Learning from single and paired mutations in a nanobody against UPF0102 protein SAMN02910406_01654

The target is UPF0102 protein SAMN02910406_01654 from Oscillospiraceae, shown here as the sequence that was modelled.

Target sequence: MQKKQNSRDIGEDYVCGYLRENGYEILERNFTVRGGEIDIIASQGNKIAFVEVKTRKVGALTTGESAITYTKKQRLIKTARVYLSKKNIKAFCRFDVAVVHHDGGKVVFFKYYRSAFDASSK

Starting nanobody, numbered sequentially along the chain: EVQLVESGGGLVQAGGSLRLSCAASGFTDNDYLMTWYRQAPGKEREWVAAIGPDGYAVYADSVKGRFTISRDNSKNTVYLQMNSLKPEDTAVYYCNVDVVLPDGSIKNYWGQGTQVTVSS

This is the structural model for those sequences.
């Protein structure tokens, strides 16, 4: 069975479910261009959310995980602009972060941050 | 600031029970994951049980059916009920909290640990 792929997808699947329950339509997953990738792209009304998903397995000893760096933010912003251009979309954009902790496919902790950063303000 | 204090450790005979407590202070809400870890002499620290803010709990295979994690949000305290204790459960037990910041980074806090010793 493909448990390794399912484990990597557990966080993204959960976040997609969360977004759908909150009225979002999932437009694309793992949108990739040279120099960048966006985990989930979703829409609600005239807003587009570009979502970064951070998934951790319970018991993984990771201390002081860094904030999304300036460089990472710029790559996400550039990638989002490519997406909007390719789709000819004119919408308000938002960059969100989701954090998922799981054990064997069971989500034990979930937090979603709307507007973790903004291309126009910071 | 977050502070975590474990208590309830001690010496117990195999087959006995202990209840550990982790009292948390410095939190403004209950939106965090709390995990019990243990570390035996000469071994790496390993997770034992974790509980989310809604009370959903998960357990390491080695303790399933014997240990129960629970939380009392009114007291900011998490408990680990340990039944049917075995000598291999001997370890220092630590509570750990991951606080997720708005930018997605995780700040991790540890207690000082409480010794559990199970004699045969």
């Amino acid at each position: 069975m493909q448990k390794k792929q399912n484990s990597r997808d557990i966080g993204e699947d959960y976040v997609c479910g969360y977004l759908r329950e909150n009225g979002y339509e999932i437009l694309e997953r793992n949108f990739t261009v040279r120099g960048g990738e966006i985990d989930i792209i979703a829409s609600q009304g005239n807003k587009i959310a570009f979502v970064e998903v951070k998934t951790r397995k319970v018991g993984a000893l990771t201390t002081g995980e860094s904030a999304i760096t300036y460089t990472k933010k710029q790559r996400l912003i550039k990638t989002a602009r490519v997406y909007l251009s390719k789709k000819n979309i004119k919408a308000f954009c938002r960059f969100d972060v989701a954090v998922v902790h799981h054990d064997g496919g069971k989500v034990v902790f979930f937090k979603y941050y709307r507007s973790a950063f903004d291309a126009s303000s910071k | 600031e977050v502070q975590l204090v474990e208590s309830g450790g001690g010496l117990v005979q195999a087959g006995g029970s202990l209840r550990l407590s982790c009292a948390a202070s410095g939190f403004t809400d209950n939106d965090y994951l709390m995990t019990w870890y243990r570390q035996a002499p000469g071994k790496e620290r390993e997770w034992v049980a974790a509980i989310g803010p809604d009370g959903y709990a998960v357990y390491a295979d080695s303790v399933k059916g014997r240990f129960t994690i629970s939380r009392d949000n009114s007291k900011n305290t998490v408990y680990l009920q340990m039944n049917s204790l075995k000598p291999e459960d001997t370890a220092v037990y630590y509570c750990n909290v991951d606080v997720v910041l708005p930018d997605g980074s995780i700040k991790n806090y540890w207690g000082q640990g409480t010794q559990v010793t199970v004699s045969s």

Every structure and every binding outcome described here was computed from models of the two proteins together; none was measured.

The first variant carried tyrosine in place of Leu33. It was predicted to bind far more weakly than the starting nanobody, which therefore stayed as the working design. Leu33 sits in the first binding loop (CDR1), where it lay against the target's His101, Val108 and Phe109. With tyrosine there, the model gave no placement reliable enough to read contacts from. A likely reason is size: the bulkier aromatic side chain may not fit where leucine did.

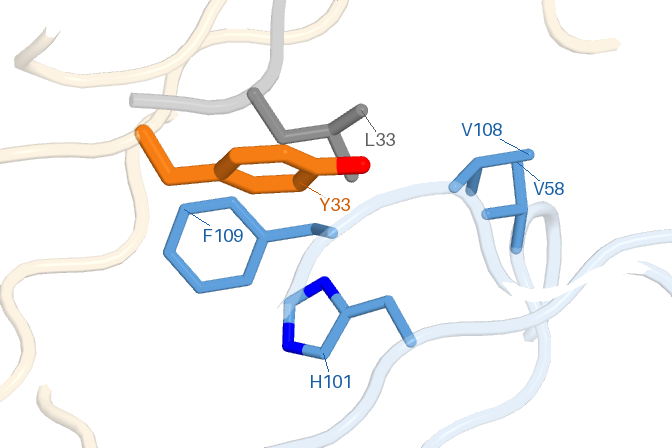
Tyrosine in place of Leu33, with the old side chain in gray, the new one in orange and the target's Val58, His101, Val108 and Phe109 in blue. Dashes in these pictures mark polar contacts in a single prediction; the discussion ignores those that don't recur across predictions.

The second variant combined two mutations, tryptophan in place of Gly52 and phenylalanine in place of Pro102. It underperformed the working design in silico and was set aside. Gly52, in the second loop (CDR2), only grazed the target's Val108, while Pro102, in the third loop (CDR3), rested on the target's Tyr113. Neither new side chain could be placed dependably. Both mutations add a large aromatic group, which may have been hard to accommodate, but the pair cannot show which one did the harm.

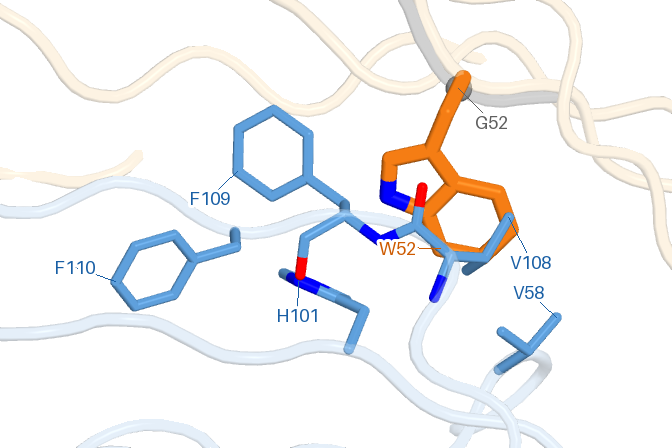
Tryptophan in place of Gly52, laid onto the earlier design's pose, near the target's Val58, His101, Val108, Phe109 and Phe110.

Next came valine in place of Ala50 together with glutamate in place of Asp103. This pair was predicted to impair binding severely, and the working design was kept. Ala50, in CDR2, came only lightly near the target's Val58; Asp103, in CDR3, packed against the target's Ala67. The modelled pose was too uncertain to say what replaced those contacts. Both mutations enlarge a side chain and the second preserves its negative charge, but the result cannot be divided between them.

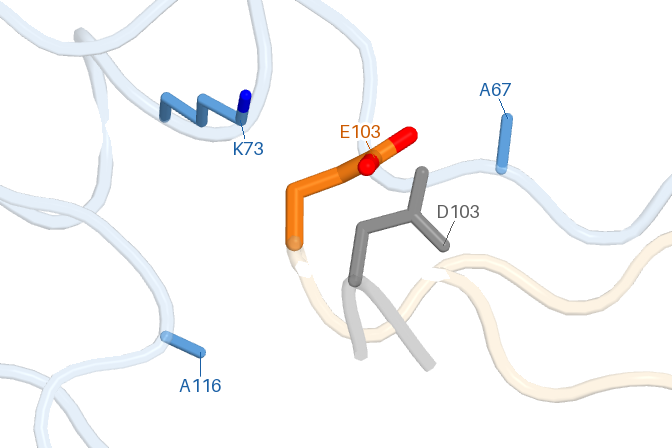
Glutamate in place of Asp103, near the target's Ala67, Lys73 and Ala116.

The following variant had a single mutation, leucine in place of Pro102. It was predicted to bind more weakly than the working design, which did not change. Pro102 had been lying against the target's Tyr113, and no trustworthy position emerged for leucine. Leucine is also nonpolar, so greasiness alone does not seem to be enough here; proline's compact, rigid shape may matter too.

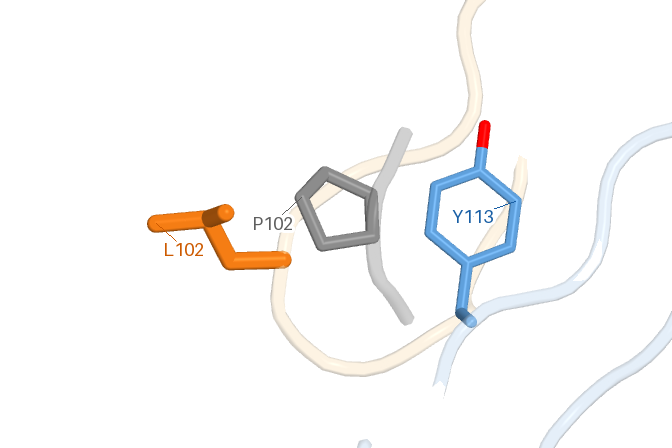
Leucine in place of Pro102, near the target's Tyr113.

Asp103 was then changed by itself, with valine in its place. The prediction was weaker binding, and the variant was not carried forward. The contact between Asp103 and the target's Ala67 disappeared, and valine made only a glancing approach to the target's Ala116. Elsewhere, the binder's Ile106 gained packing on the target's Lys54, but the binder's Val58 lost its contacts with the target's Val58 and Asp103. Valine is shorter of polar character and has no charge, and that loss may have counted against it.

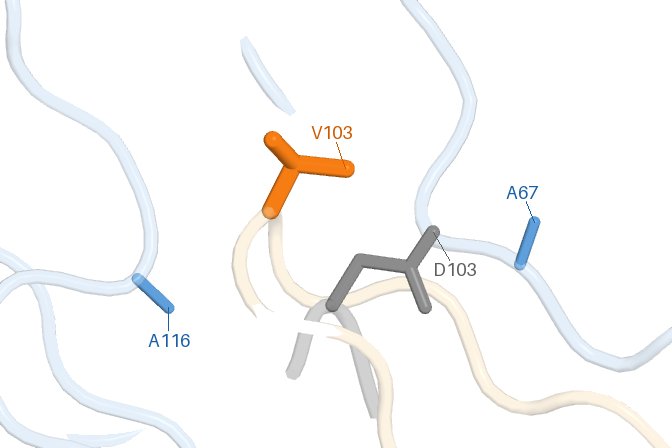
Valine in place of Asp103, near the target's Ala67 and Ala116.

Another variant placed proline in place of Asp98, at the start of CDR3. It was predicted to improve binding and became the new working design. Asp98 had formed a salt bridge with the target's Arg56; proline, uncharged, made no steady contact with the target at all. Further along the loop, however, the backbone of the binder's Asp103 gained a hydrogen bond with the backbone of the target's Ile68, and the backbone of Gly104 gained one to the target's Ser66. The binder's Tyr37 and Val58 lost some packing, on the target's Gly59 and Val58 respectively. The new hydrogen bonds may have more than repaid the lost salt bridge.

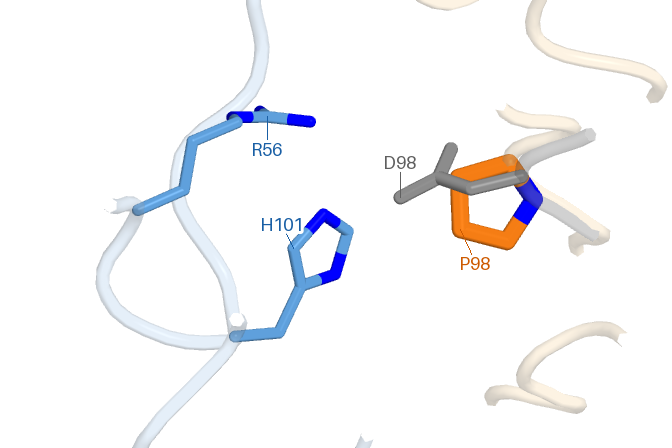
Proline in place of Asp98, near the target's Arg56 and His101.

Onto that design went arginine in place of Asp31 and phenylalanine in place of Asp103. The double variant underperformed in silico, so the proline-98 design remained in use. Asp31, in CDR1, had packed on and formed a salt bridge with the target's Lys111; arginine only brushed the target's Phe109. Phenylalanine at 103 packed on the target's Thr69 and Phe117, but the backbone hydrogen bonds from positions 103 and 104 were lost, as was the contact between Pro102 and the target's Tyr113. Putting a positive charge near Lys111 is a plausible handicap, though the second mutation may have contributed as much.

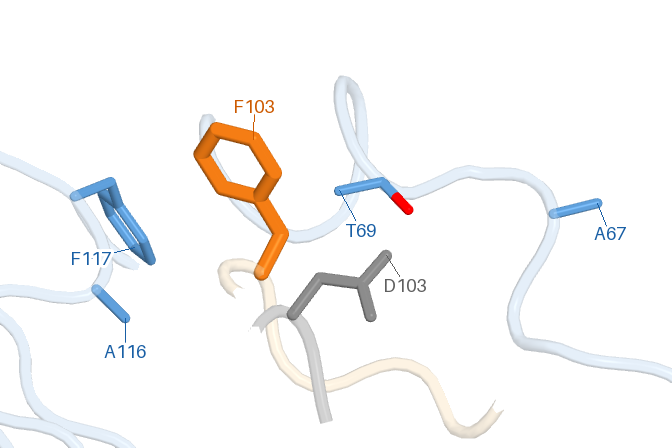
Phenylalanine in place of Asp103, near the target's Ala67, Thr69, Ala116 and Phe117.

A single mutation followed in CDR3, leucine in place of Val99. The variant was predicted to bind more tightly, and it was adopted as the working design. Neither side chain held a steady contact with the target, so any effect must have been indirect. The binder's Leu33 gained packing on the target's Val58, Tyr37 on Thr62 and Trp47 on Asp103. In exchange, Tyr37 left the target's Leu61, and the two recently gained backbone hydrogen bonds, from Asp103 and Gly104, vanished. These mixed changes do not clearly explain the improvement.

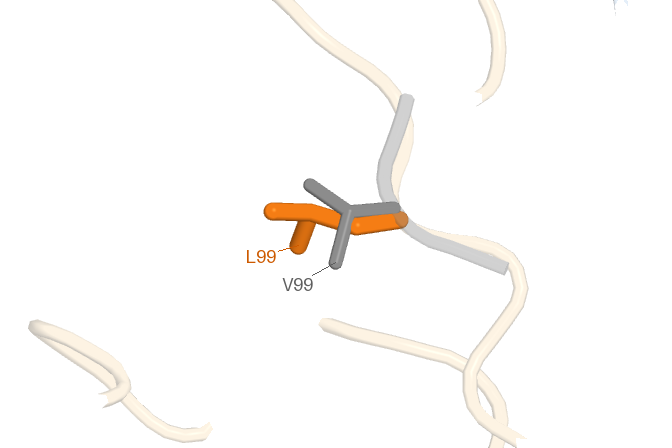
Leucine in place of Val99, with no target residue close enough to be drawn.

Phenylalanine in place of Leu33 was next tried along with threonine in place of Asn108. Binding was predicted to be far weaker, and the working design stood. Phenylalanine kept the contact with the target's Val58 and reached His101 and Phe109, but gave up Val108. Asn108, near the end of CDR3, had used its side chain to hydrogen-bond to the backbone of the target's Leu61 and Thr62; threonine made no steady contact. The binder's Tyr56 gained a hydrogen bond to the target's Asp103, while Trp47 lost its packing on that residue and on the target's Val58. Losing the asparagine's polar contacts is one possible cause, and the larger ring at 33 is another.

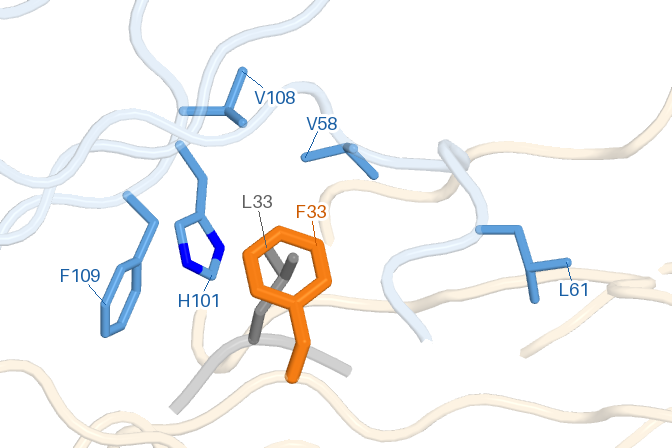
Phenylalanine in place of Leu33, near the target's Val58, Leu61, His101, Val108 and Phe109.

Phenylalanine in place of Pro102 was then tested alone. It was predicted to impair binding, leaving the working design as it was. The new ring still packed on the target's Tyr113, so that contact did not account for the loss. Around it, Leu33 moved from the target's Val58 to His101, Tyr37 from Thr62 to Leu61, and Trp47 lost Asp103, while Pro98 gained His101. The bulk of the ring may have disturbed the fit of neighbouring residues.

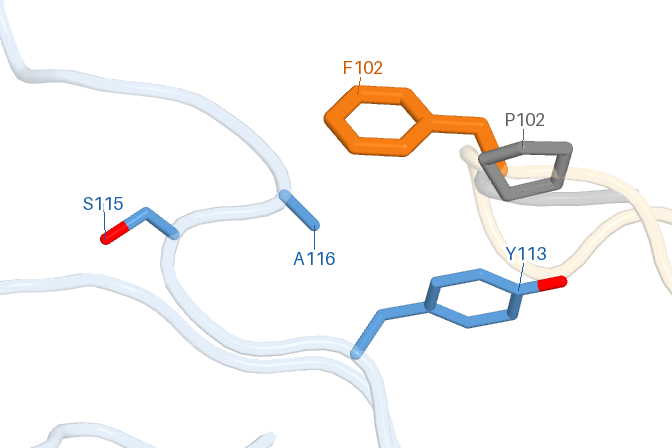
Phenylalanine in place of Pro102, near the target's Tyr113, Ser115 and Ala116.

At another CDR3 position, arginine took the place of Ser105. The variant was predicted to bind more weakly and was dropped. Ser105 had packed on the target's Ser66 and Ala67; arginine kept only Ala67. The binder's Leu33, Tyr37 and Trp47 also lost their contacts with the target's Val58, Thr62 and Asp103, although Tyr37 gained Leu61. Arginine's much greater size may suit this spot poorly.

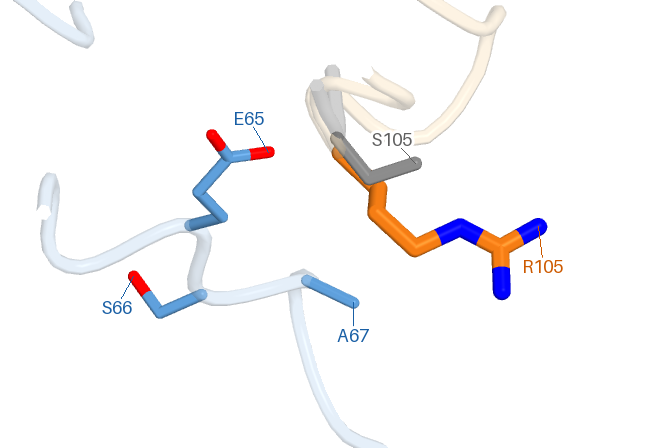
Arginine in place of Ser105, near the target's Glu65, Ser66 and Ala67.

Phenylalanine in place of Tyr59 was paired with leucine in place of Pro102. The pair fell far short of the working design in silico. Tyr59, in CDR2, had come only marginally near the target's Asp103, and Pro102 had packed on the target's Tyr113; the model settled on no dependable arrangement for either replacement. The first mutation removes a polar hydroxyl group, but its share of the loss cannot be separated from that of leucine at 102.

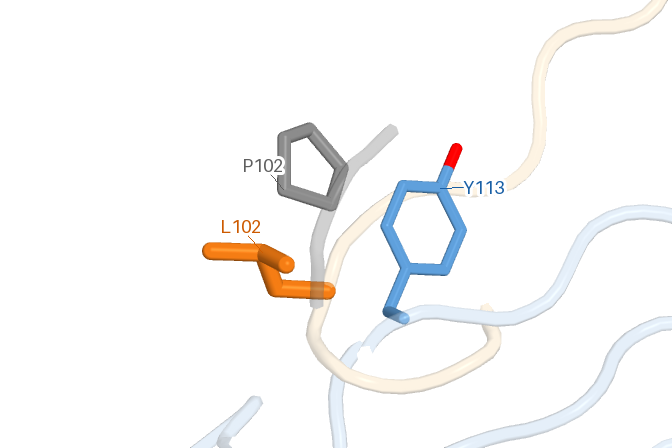
Leucine in place of Pro102, laid onto the earlier design's pose, near the target's Tyr113.

Ser105 was revisited with leucine in its place. This variant, too, was predicted to underperform the working design, which went on unaltered. Leucine kept the packing on the target's Ser66 and Ala67 and even added Glu65. Yet Leu33, Tyr37 and Trp47 again lost their contacts with the target's Val58, Thr62 and Asp103, while Leu33 and Pro98 gained His101. More local contact did not bring stronger predicted binding; a larger side chain may have upset the surroundings.

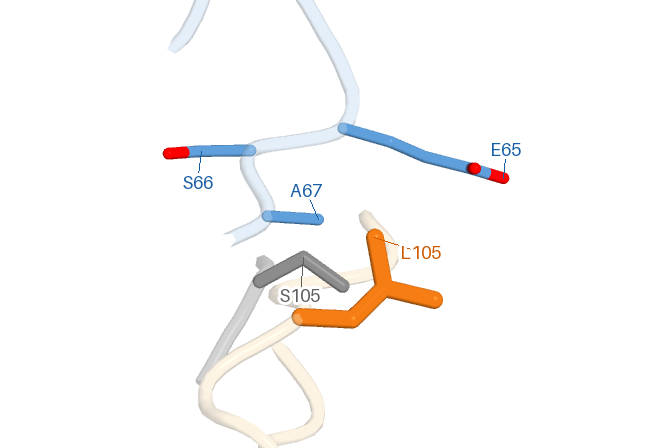
Leucine in place of Ser105, near the target's Glu65, Ser66 and Ala67.

Glutamine in place of Pro102 came together with leucine in place of Ile106. The outcome was a predicted large loss of binding, and neither mutation was kept. Glutamine held no steady contact, whereas Pro102 had packed on the target's Tyr113. Ile106 had packed on the target's Gly64 and Glu65 and shared a backbone-to-backbone hydrogen bond with Glu65; leucine packed on Phe109 instead. The whole binder shifted in the model, so the loss cannot be pinned on either position.

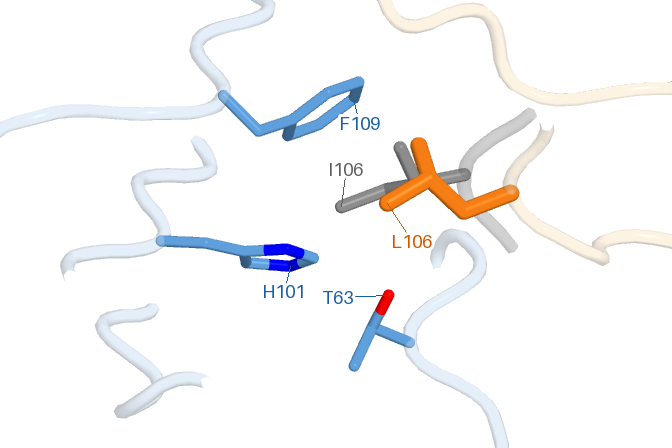
Leucine in place of Ile106, with the old binder laid onto the new pose, near the target's Thr63, His101 and Phe109.

Another pair joined glutamine in place of Tyr56 with glutamate in place of Asp103. It outperformed the working design in silico and replaced it. Tyr56, in CDR2, had packed on the target's Lys106 and Val108; glutamine kept only Val108, but the backbone of neighbouring Ala57 gained a hydrogen bond to Lys106. Glutamate at 103 came lightly near several target residues, among them Lys54, Ala67 and Lys73. Its longer, negatively charged side chain may suit the two lysines, though the gain belongs to the pair and not demonstrably to either mutation.

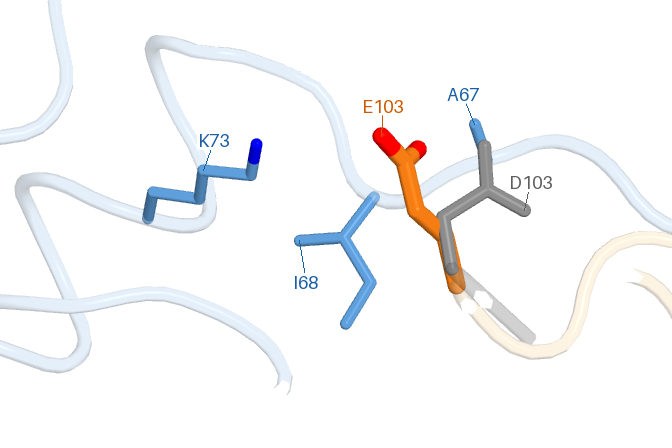
Glutamate in place of Asp103, near the target's Ala67, Ile68 and Lys73.

Tyrosine was then restored in place of Gln56, alongside glutamate in place of Asn108. The variant was predicted to bind far more weakly, and the working design held. Tyrosine recovered its packing on the target's Lys106, but the hydrogen bond from Ala57 was lost. Glutamate at 108 formed a salt bridge with the target's Arg56, while the asparagine side chain's hydrogen bond to the backbone of Leu61 and its packing on Thr62 disappeared. The new charge pair evidently did not compensate in the prediction, but the two mutations cannot be judged separately.

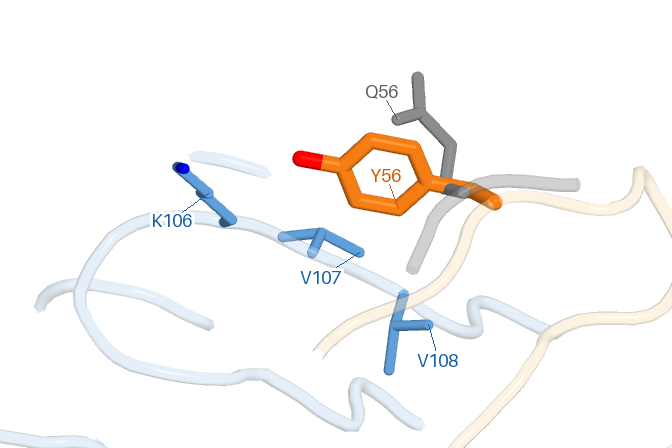
Tyrosine in place of Gln56, near the target's Lys106, Val107 and Val108.

Valine in place of Pro102 was tried by itself. It was predicted to bind more weakly than the working design, which was retained. Valine lost the packing on the target's Tyr113, and the binder's Leu33, Tyr37 and Pro98 lost contacts with the target's Val58, Thr62 and Leu61. Although valine is small and nonpolar, it did not stand in for proline, whose rigid ring may be what the position favors.

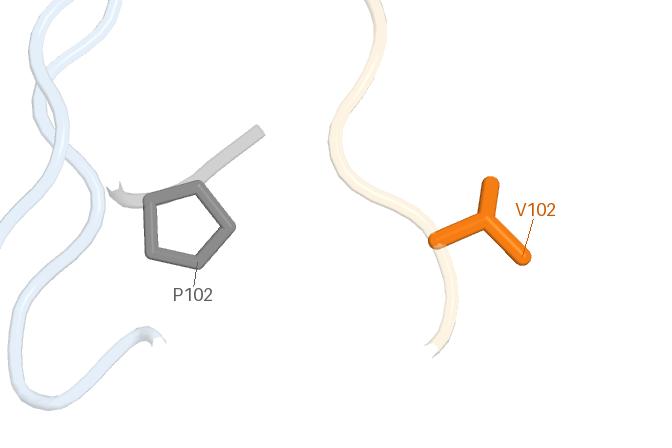
Valine in place of Pro102, with the old binder laid onto the new pose and no target residue close enough to be drawn.

The best design overall carried proline at 98, leucine at 99, glutamine at 56 and glutamate at 103, and was predicted to bind far more tightly than the starting nanobody.

Best design: EVQLVESGGGLVQAGGSLRLSCAASGFTDNDYLMTWYRQAPGKEREWVAAIGPDGQAVYADSVKGRFTISRDNSKNTVYLQMNSLKPEDTAVYYCNVPLVLPEGSIKNYWGQGTQVTVSS

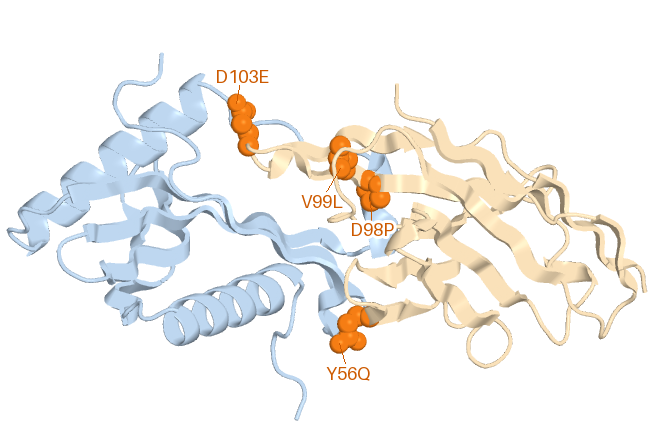
The whole complex of the best design, with the target in pale blue, the binder in pale orange and the side chains that differ from the start as orange spheres.

For this target, the predictions favor a compact, nonpolar leucine at 33, facing the target's Val58 and Val108; tyrosine failed there alone, and phenylalanine failed in a pair. They favor proline at 102, against Tyr113: leucine, phenylalanine and valine each did worse alone. They favor a small serine at 105, beside Ser66 and Ala67, since both larger replacements did worse even when contacts were kept.

Other lessons are less certain. An acidic side chain at 103 looks preferable to valine, but glutamate appeared in one losing pair and one winning pair. Asn108, with its hydrogen bond to the target's backbone, Ile106 beside Gly64 and Glu65, and Asp31 in its salt bridge with Lys111 all seem worth keeping, although each was changed only in a pair. Glutamine at 56 likewise rests on paired evidence. Proline at 98 and leucine at 99 helped individually without steady contacts of their own at the time.

Val100 and Leu101, which bond through their backbones to Tyr113, and Trp47, which packs on Val58, Gly59 and Asp103, also help carry the modelled interface, but were never varied. What the predictions advise against is bulk at 33 or 105, replacing Pro102, and judging a mutation by its new contacts alone.